# Design review: a minibinder for a phage head-tail connector protein

The target is a phage head-tail connector protein from Oscillospiraceae, and the sequence used here may represent a single domain of it. The site lies mostly on helices, where nonpolar and small polar side chains are flanked by lysines on one side and an acidic loop on the other.

Target sequence: MAVALANVKTALGISASVYDVELTALIASAEADLKLSGIVVYEATDPLIVTAVTAYCQANRGTDVDKRQKYAEMYKAQKRNLMLASEYTEVVVEA

Starting design, 65 residues: DDDDDVVEAAEEAIRAFEESDDDDDDDAIIFAFSVAQLIALRAPRRLRERIWSKVLAAIERRRRR

Predicted starting complex, target first:
Amino acid sequence: MAVALANVKTALGISASVYDVELTALIASAEADLKLSGIVVYEATDPLIVTAVTAYCQANRGTDVDKRQKYAEMYKAQKRNLMLASEYTEVVVEA
Amino acid sequence: DDDDDVVEAAEEAIRAFEESDDDDDDDAIIFAFSVAQLIALRAPRRLRERIWSKVLAAIERRRRR
């Protein structure tokens, strides 16, 4: 279930390793947030998951407040779509 | 054929990305996000993987120009 750092870096167009520690922490935070929303069934290479994690990373790094807000909205919209898709959420026993 | 429509839509999006004069890293992310939405809604899993690899290749080509 862990999204690979390399996949996020490729989507971001980043080859430098200077960001690896920051991105690793943000990827973990993004997956924790997805899990809290019930998005627990996914392949680490799924484009919808990779792009959501990437948007989360951009929403929480960088210095441009307007761009970070844009990425936060992109993440929120993607997460909403994933929450509605049964293949990404387990039908958890709620008894 | 829905599969051909999805491939053509994705290739059109890739072509538009490659023709853009904008080299902003944000444009690459927005491009990737829009194609991911397209293939999630319209493509079977096998086709998603193929289209996604083309998206990543286009981003790499942009980075080299």
């Amino acid at each position: 279930m862990a999204v690979a750092l390399a996949n996020v870096k490729t989507a971001l167009g980043i080859s430098a390793s200077v960001y690896d520690v920051e991105l690793t922490a943000l990827i973990a935070s993004a997956e924790a947030d997805l899990k809290l929303s019930g998005i627990v069934v996914y392949e680490a290479t799924d484009p919808l998951i990779v792009t959501a994690v990437t948007a989360y990373c951009q929403a929480n790094r960088g210095t441009d407040v307007d761009k970070r807000q844009k990425y936060a909205e992109m993440y929120k919209a993607q997460k909403r779509n994933l929450m509605l898709a049964s293949e990404y959420t387990e039908v958890v026993v709620e008894a | 054929d829905d599969d051909d429509d999805v491939v053509e839509a994705a290739e059109e999006a890739i072509r538009a990305f490659e023709e853009s004069d904008d080299d902003d890293d944000d444009d690459a992310i927005i491009f990737a996000f829009s194609v991911a939405q397209l293939i999630a809604l319209r493509a079977p899993r096998r086709l998603r993987e193929r289209i996604w690899s083309k998206v990543l290749a286009a981003i790499e080509r942009r980075r080299r120009r």

Every structure and outcome here comes from computational prediction, and nothing has been measured in an assay.

In the starting model, the binder's helix 2 lays I29, F33 and A36 across the target, from Y71 and M74 toward T51 and P47. An acidic loop ahead of that helix meets target K67, while helix 3 runs past target E43, P47, T10 and G13. Each variant is made from the best design so far, called the parent, and is compared with it.

## The contacts around target Y71

The first variant is D26→Y. The aspartate sits in the binder's acidic loop and rests against target K67 and Y71, forming a salt bridge with the lysine and a hydrogen bond with the tyrosine. By the score, the variant is about level with the parent. The new tyrosine finds no lasting contact with the target, which suggests that the aspartate's interactions are dispensable in this design, perhaps because water competes well for exposed polar groups. The parent keeps D26.

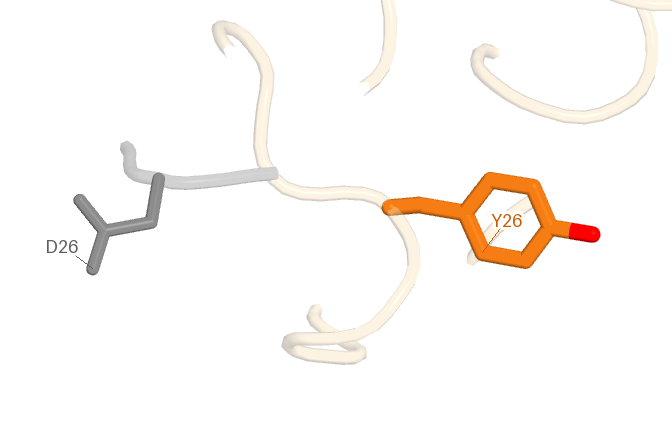
D26→Y, with the old binder overlaid on the new pose, the old side chain in gray and the new in orange; target residues, blue in close-ups, are too distant to appear here. The close-ups each come from a single predicted structure, whose polar contacts are dashed; the description keeps to bonds found in a majority of the models.

I29→A shortens a helix 2 side chain that lies against target L12, Q58 and Y71. The modelled interface is essentially as good as before. Alanine reaches only Y71, so the bulk of isoleucine appears to add little here. The edit is not carried forward.

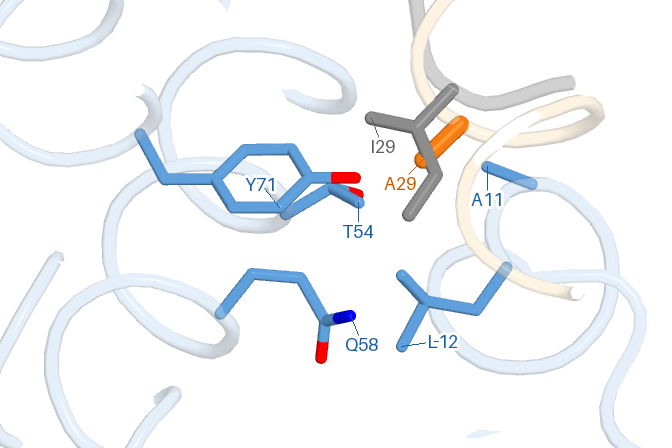
I29→A beside target A11, L12, T54, Q58 and Y71.

## Helix 3 and the surface it crosses

R45→F + I59→W puts an aromatic ring toward each end of helix 3. In the parent, R45 forms a salt bridge with target E43, and I59 only grazes target T10 and A11. This variant is inferior by the score and is dropped. The binder can no longer be placed reliably on the target, so there are no new contacts to interpret. Either the lost charge or the added bulk could be responsible.

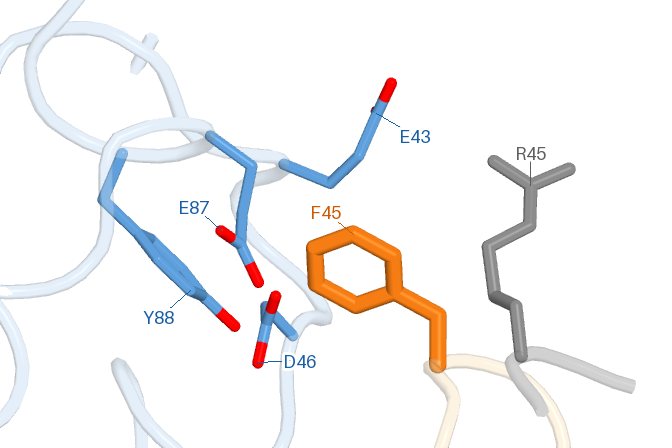
R45→F with target E43, D46, E87 and Y88.

W52→F changes the helix 3 ring that covers target P47 and T51. The modelled interface improves, and F52 enters the parent. Phenylalanine keeps both contacts and adds target V50. Elsewhere on the helix, binder R48 meets target P47, E49 hydrogen-bonds to target T45 and L56 reaches target N7, while R45 gives up its salt bridge. The smaller ring probably suits this patch of short side chains better and lets the helix settle differently.

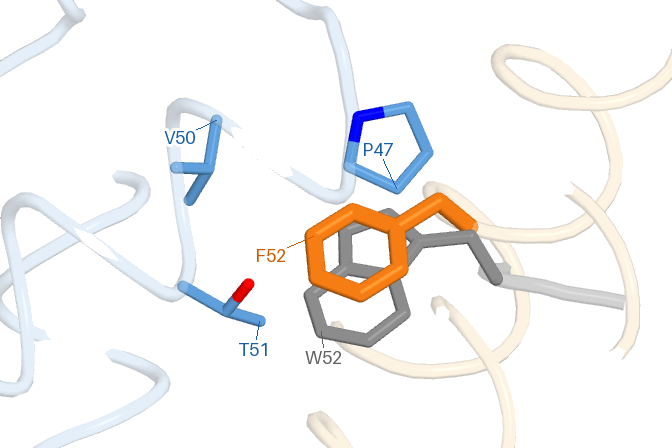
W52→F against target P47, V50 and T51.

## Helix 2, from target K70 to N81

A9→E + I29→P + I30→E alters helix 1 and the beginning of helix 2. Neither A9 nor I30 has a consistent partner on the target, and in this parent I29 touches just target Y71. The variant is superior by the score, and all three edits are kept. P29 lies against target L12 and Y71, E30 forms a salt bridge with target K70, and E9 stays out of the interface. Nearby, binder D26 loses a salt bridge to K70, and its hydrogen bond to Y71 now involves the backbone. The new charge pair is a plausible source of the gain, and proline is often comfortable in the first turn of a helix, but the edits cannot be credited separately.

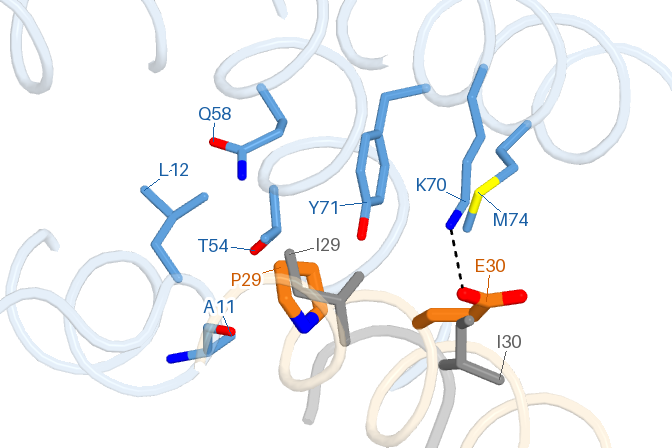
I29→P + I30→E among target A11, L12, T54, Q58, K70, Y71 and M74.

Q37→I + A40→L makes the far end of helix 2 and the following loop more hydrophobic. Binder Q37 hydrogen-bonds to target Q78, and A40 sits on target L48. The modelled interface deteriorates sharply, and the parent stands. The prediction settles on no dependable arrangement of the two chains. Loss of a polar contact and crowding by leucine are both possible causes, which this variant cannot tell apart.

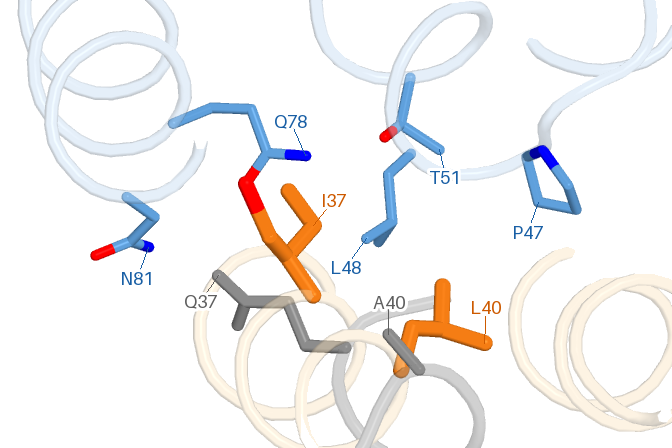
Q37→I + A40→L near target P47, L48, T51, Q78 and N81.

F33→V removes a ring from the middle of helix 2, where it touches target T51, M74 and Q78. The result is superior by the score and becomes the parent. Valine still reaches T51 and M74, and its neighbours rearrange: E30 comes against target Y71, Q37 trades its hydrogen bond with Q78 for one with the backbone of M74, and A40 meets target N81. Binder A36 and I39 lose touch with target P47. A likely reading is that the smaller side chain lets helix 2 seat more favorably along the target helix carrying M74.

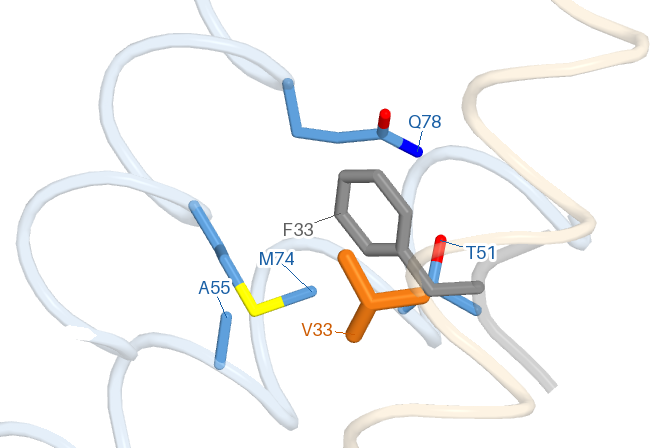
F33→V facing target T51, A55, M74 and Q78.

A36→G + A40→L + L56→M spans both contact helices. In the parent, A36 rests on target T51, A40 on target L48 and N81, and L56 on target T10 and A11. Here the modelled interface deteriorates, so none of the edits is retained. G36 and L40 only brush the target, although M56 keeps the leucine's partners and adds target N7. Binder V33 shifts from target T51 toward T54 and A55, A32 meets target A11, and E30 comes away from target Y71 and M74. The cost may lie in this displacement of helix 2, though it cannot be assigned to one edit.

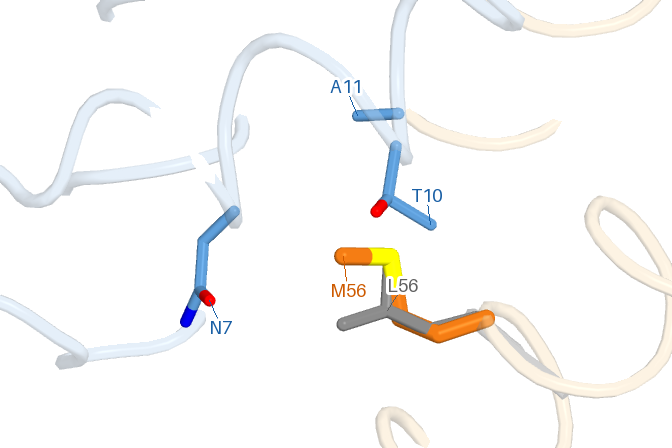
L56→M alongside target N7, T10 and A11.

## Polar contacts and the loops flanking helix 2

D26→K reverses the charge of the loop residue that has a salt bridge with target K67 and a backbone hydrogen bond to target Y71. By the score it is inferior, and aspartate stays. The backbone bond survives, but the new lysine lies against K67 with no salt bridge. Since tyrosine is tolerated here in the starting design, repulsion between like charges is a likelier explanation than the missing bridge alone, with the caution that the two parents differ.

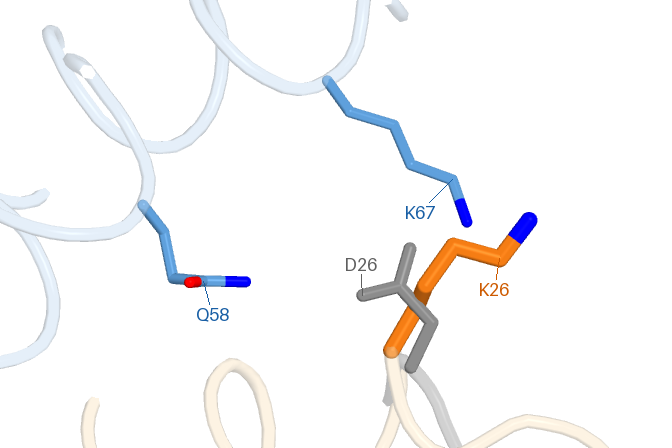
D26→K with target Q58 and K67.

Q37→R places a longer, charged side chain where glutamine hydrogen-bonds to the backbone of target M74. The variant is far inferior by the score and is set aside. Arginine skims target L48, A77, Q78 and N81 without reproducing that bond. In the binder loop beyond it, A40 loses target N81 and L41 loses target L84. Glutamine's length and amide group seem to fit this spot, and they may also help keep the loop close to the target.

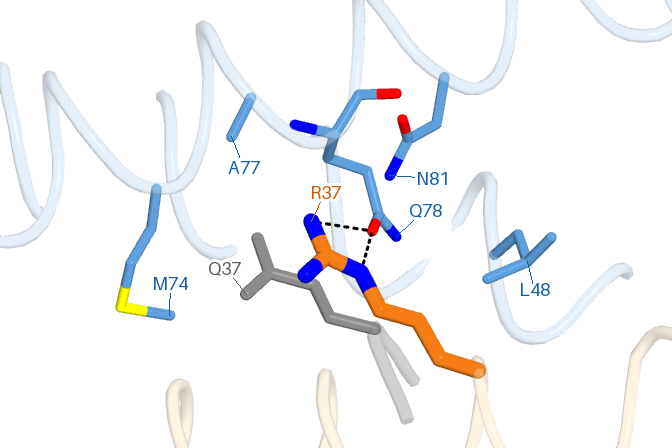
Q37→R amid target L48, M74, A77, Q78 and N81.

L41→P + E49→Q + L56→M edits that loop along with helix 3. Binder L41 lies on target L84 and A85, E49 on target P47, and L56 on target T10 and A11. A large deterioration of the modelled interface follows, leaving the parent in place. Q49 hydrogen-bonds to target T45 and M56 again adds target N7, but P41 makes no sustained contact. Binder A40, R48 and I59 also part from target N81, L48 and A11, respectively. Proline is a reasonable suspect because it removes a nonpolar contact and restricts the loop's backbone, but it is not tested alone.

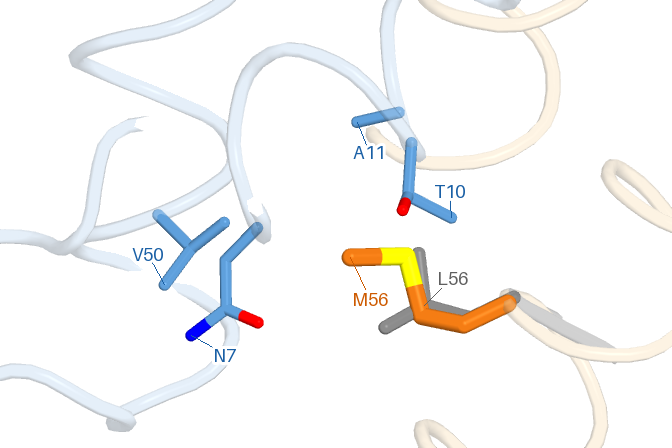
L56→M with target N7, T10, A11 and V50.

D1→S + E49→Q removes two negative charges from the binder. D1, at the N-terminus, has no regular contact with the target, while E49 touches target P47. The modelled interface improves, and both edits pass into the parent. S1 remains free and Q49 still touches P47, so the contacts do not explain the gain. Relief of repulsion is possible, as E49 lies near target E43 in the starting model, but either edit could be contributing. The result does make E49→Q an unlikely cause of the preceding variant's decline.

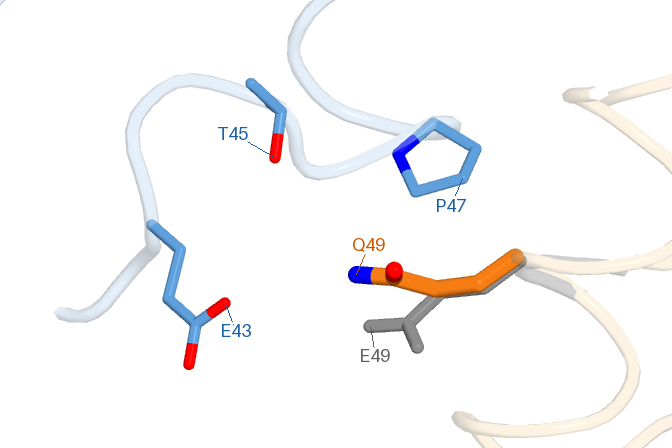
E49→Q near target E43, T45 and P47.

## The inner face of helix 2 and its surroundings

Q37→I now appears alone, replacing the glutamine that bonds to the backbone of target M74. The modelled interface deteriorates severely, and Q37 is retained. No reliable placement of the binder emerges. Isoleucine has no side-chain group for hydrogen bonding and branches close to the backbone, either of which could matter. Taken with the arginine result, this points to a specific need for glutamine's shape and polarity, and it suggests that Q37→I could account for the earlier loss when paired with A40→L.

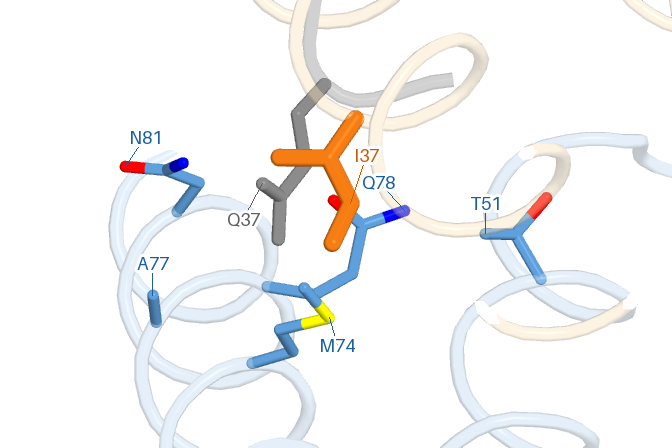
Q37→I with target T51, M74, A77, Q78 and N81.

A36→G, also alone, deletes the methyl group that rests on target T51. The score shows little difference, and the parent keeps alanine. Glycine makes only glancing contact with target L48, T51 and Q78. Binder D24 gains a salt bridge to target K67, and A32 and V33 pick up target A11 and T54. Against that, E30 no longer leans on target Y71, A40 leaves target N81, and R48 loses a hydrogen bond to target Y88. These changes may roughly cancel. Suspicion for the decline of A36→G + A40→L + L56→M therefore moves toward the other two edits or the combination.

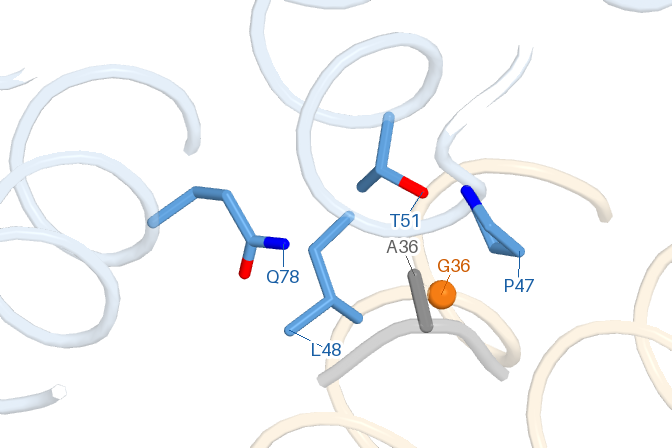
A36→G opposite target P47, L48, T51 and Q78.

P29→Y + A36→D + I59→N replaces three nonpolar binder residues. P29 sits against target L12, Q58 and Y71, A36 against target T51, and I59 against target A11. This combination is greatly inferior by the score and is discarded. The binder's position is too uncertain for contacts to be read. Burying a charge at position 36 would be expected to cost a good deal, but the large ring at 29 or the polar group at 59 may share the blame.

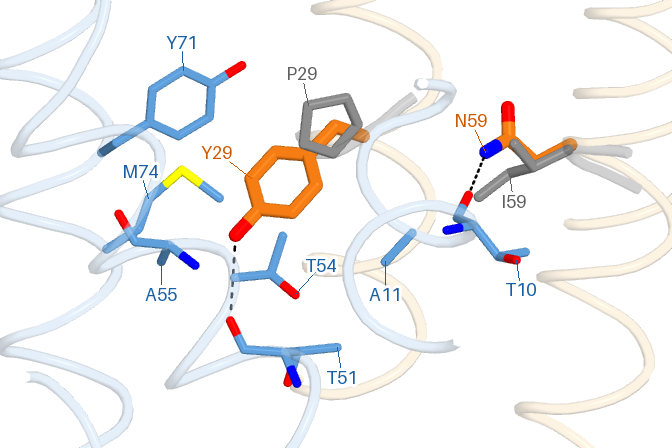
P29→Y + I59→N with target T10, A11, T51, T54, A55, Y71 and M74.

V6→I adds a carbon to a helix 1 residue that makes no persistent contact with the target. The modelled interface holds about steady, and the edit is not adopted. Isoleucine does not engage the target either, which probably explains the lack of effect.

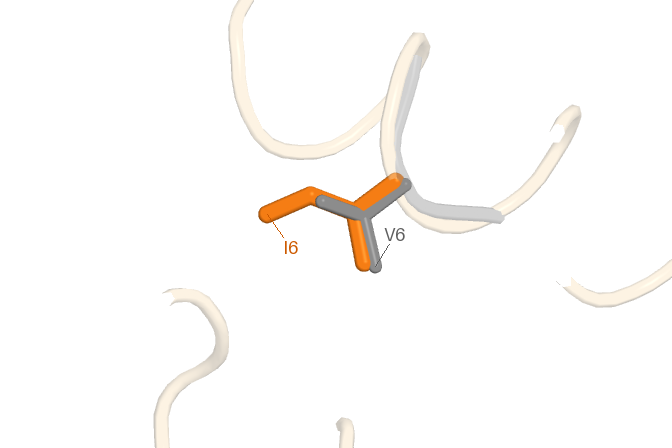
V6→I, with no target residue near enough to be drawn.

A36→I puts a branched hydrophobic side chain in place of the alanine on target T51. By the score the variant is markedly inferior, so alanine remains. Isoleucine itself touches target P47, L48 and T51, yet binder A40 loses both L48 and N81. The larger residue seems to act as a wedge that lifts the neighbouring loop. With glycine tolerated, the simplest inference is that position 36 has little room, and that extra contact at one residue can cost the fit of the next.

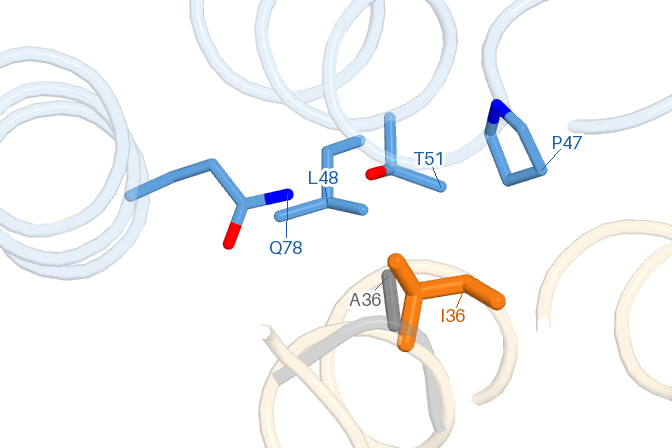
A36→I against target P47, L48, T51 and Q78.

E30→R reverses a charge near the start of helix 2. The glutamate forms a salt bridge with target K70, leans on target Y71 and makes a backbone hydrogen bond to that tyrosine. The modelled interface deteriorates greatly, and E30 stays. Arginine preserves only the backbone bond. Farther away, binder V33 loses target T51, E60 loses its hydrogen bond to target T10, and R63 leaves target G13. A positive charge facing K70 probably unsettles the placement of both contact helices.

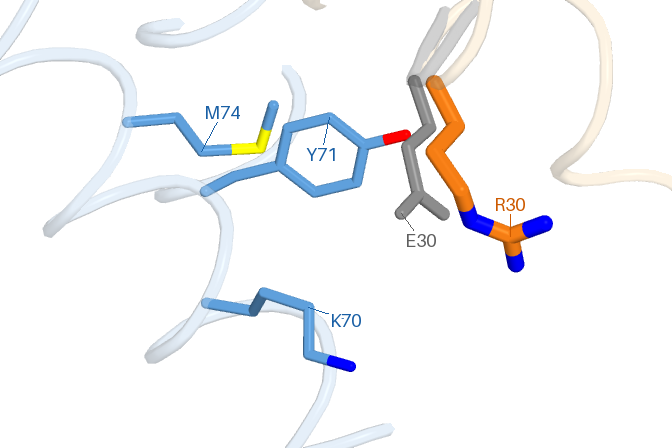
E30→R beside target K70, Y71 and M74.

## The interface as a whole

The best design is the parent produced by D1→S + E49→Q. Relative to the start it carries D1→S + A9→E + I29→P + I30→E + F33→V + E49→Q + W52→F. It is far superior to the starting design by the score, and its interface is predicted with confidence.

Final design: SDDDDVVEEAEEAIRAFEESDDDDDDDAPEFAVSVAQLIALRAPRRLRQRIFSKVLAAIERRRRR

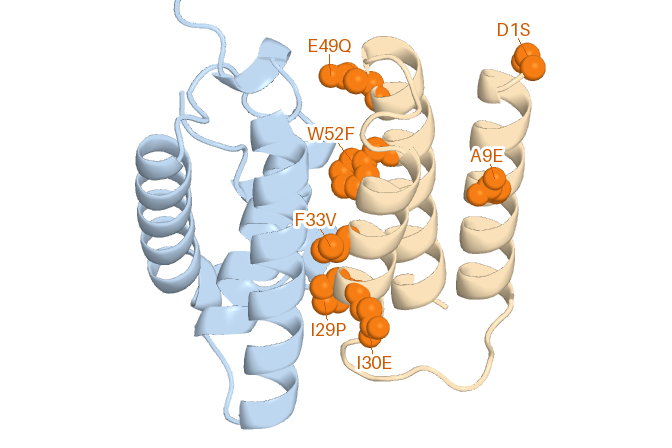
The whole final complex, with the target in pale blue, the binder in pale orange and the side chains that differ from the start as orange spheres.

The predictions favor a binder with moderately sized nonpolar side chains at the center of the site. Phenylalanine at 52 covers target P47, V50 and T51, and valine at 33 meets target T51 and M74. Each is superior, as a single edit, to the larger residue it replaces. Position 36 should stay small, with alanine or glycine. Alanine at 40 and leucine at 41 are the prudent choices for the loop, although their replacements are seen only in combinations. Position 29 accepts isoleucine, alanine or proline in the backgrounds tried.

Among polar residues, the predictions most clearly favor glutamine at 37, bonded to the backbone of target M74, and glutamate at 30, paired with target K70. Aspartate at 26 complements target K67 but appears less critical. Helix 3 completes the modelled interface: R45 and R48 pair with target E87, Q49 touches target P47, L56 and I59 cover the patch at target T10 and A11, and E60 and R63 hydrogen-bond to target T10 and S15. The individual worth of these helix 3 contacts is untested.

For predicted binding, the things to avoid are positive charge at binder positions 26 and 30, bulk at 36, and a hydrophobic or long charged substitute for glutamine at 37.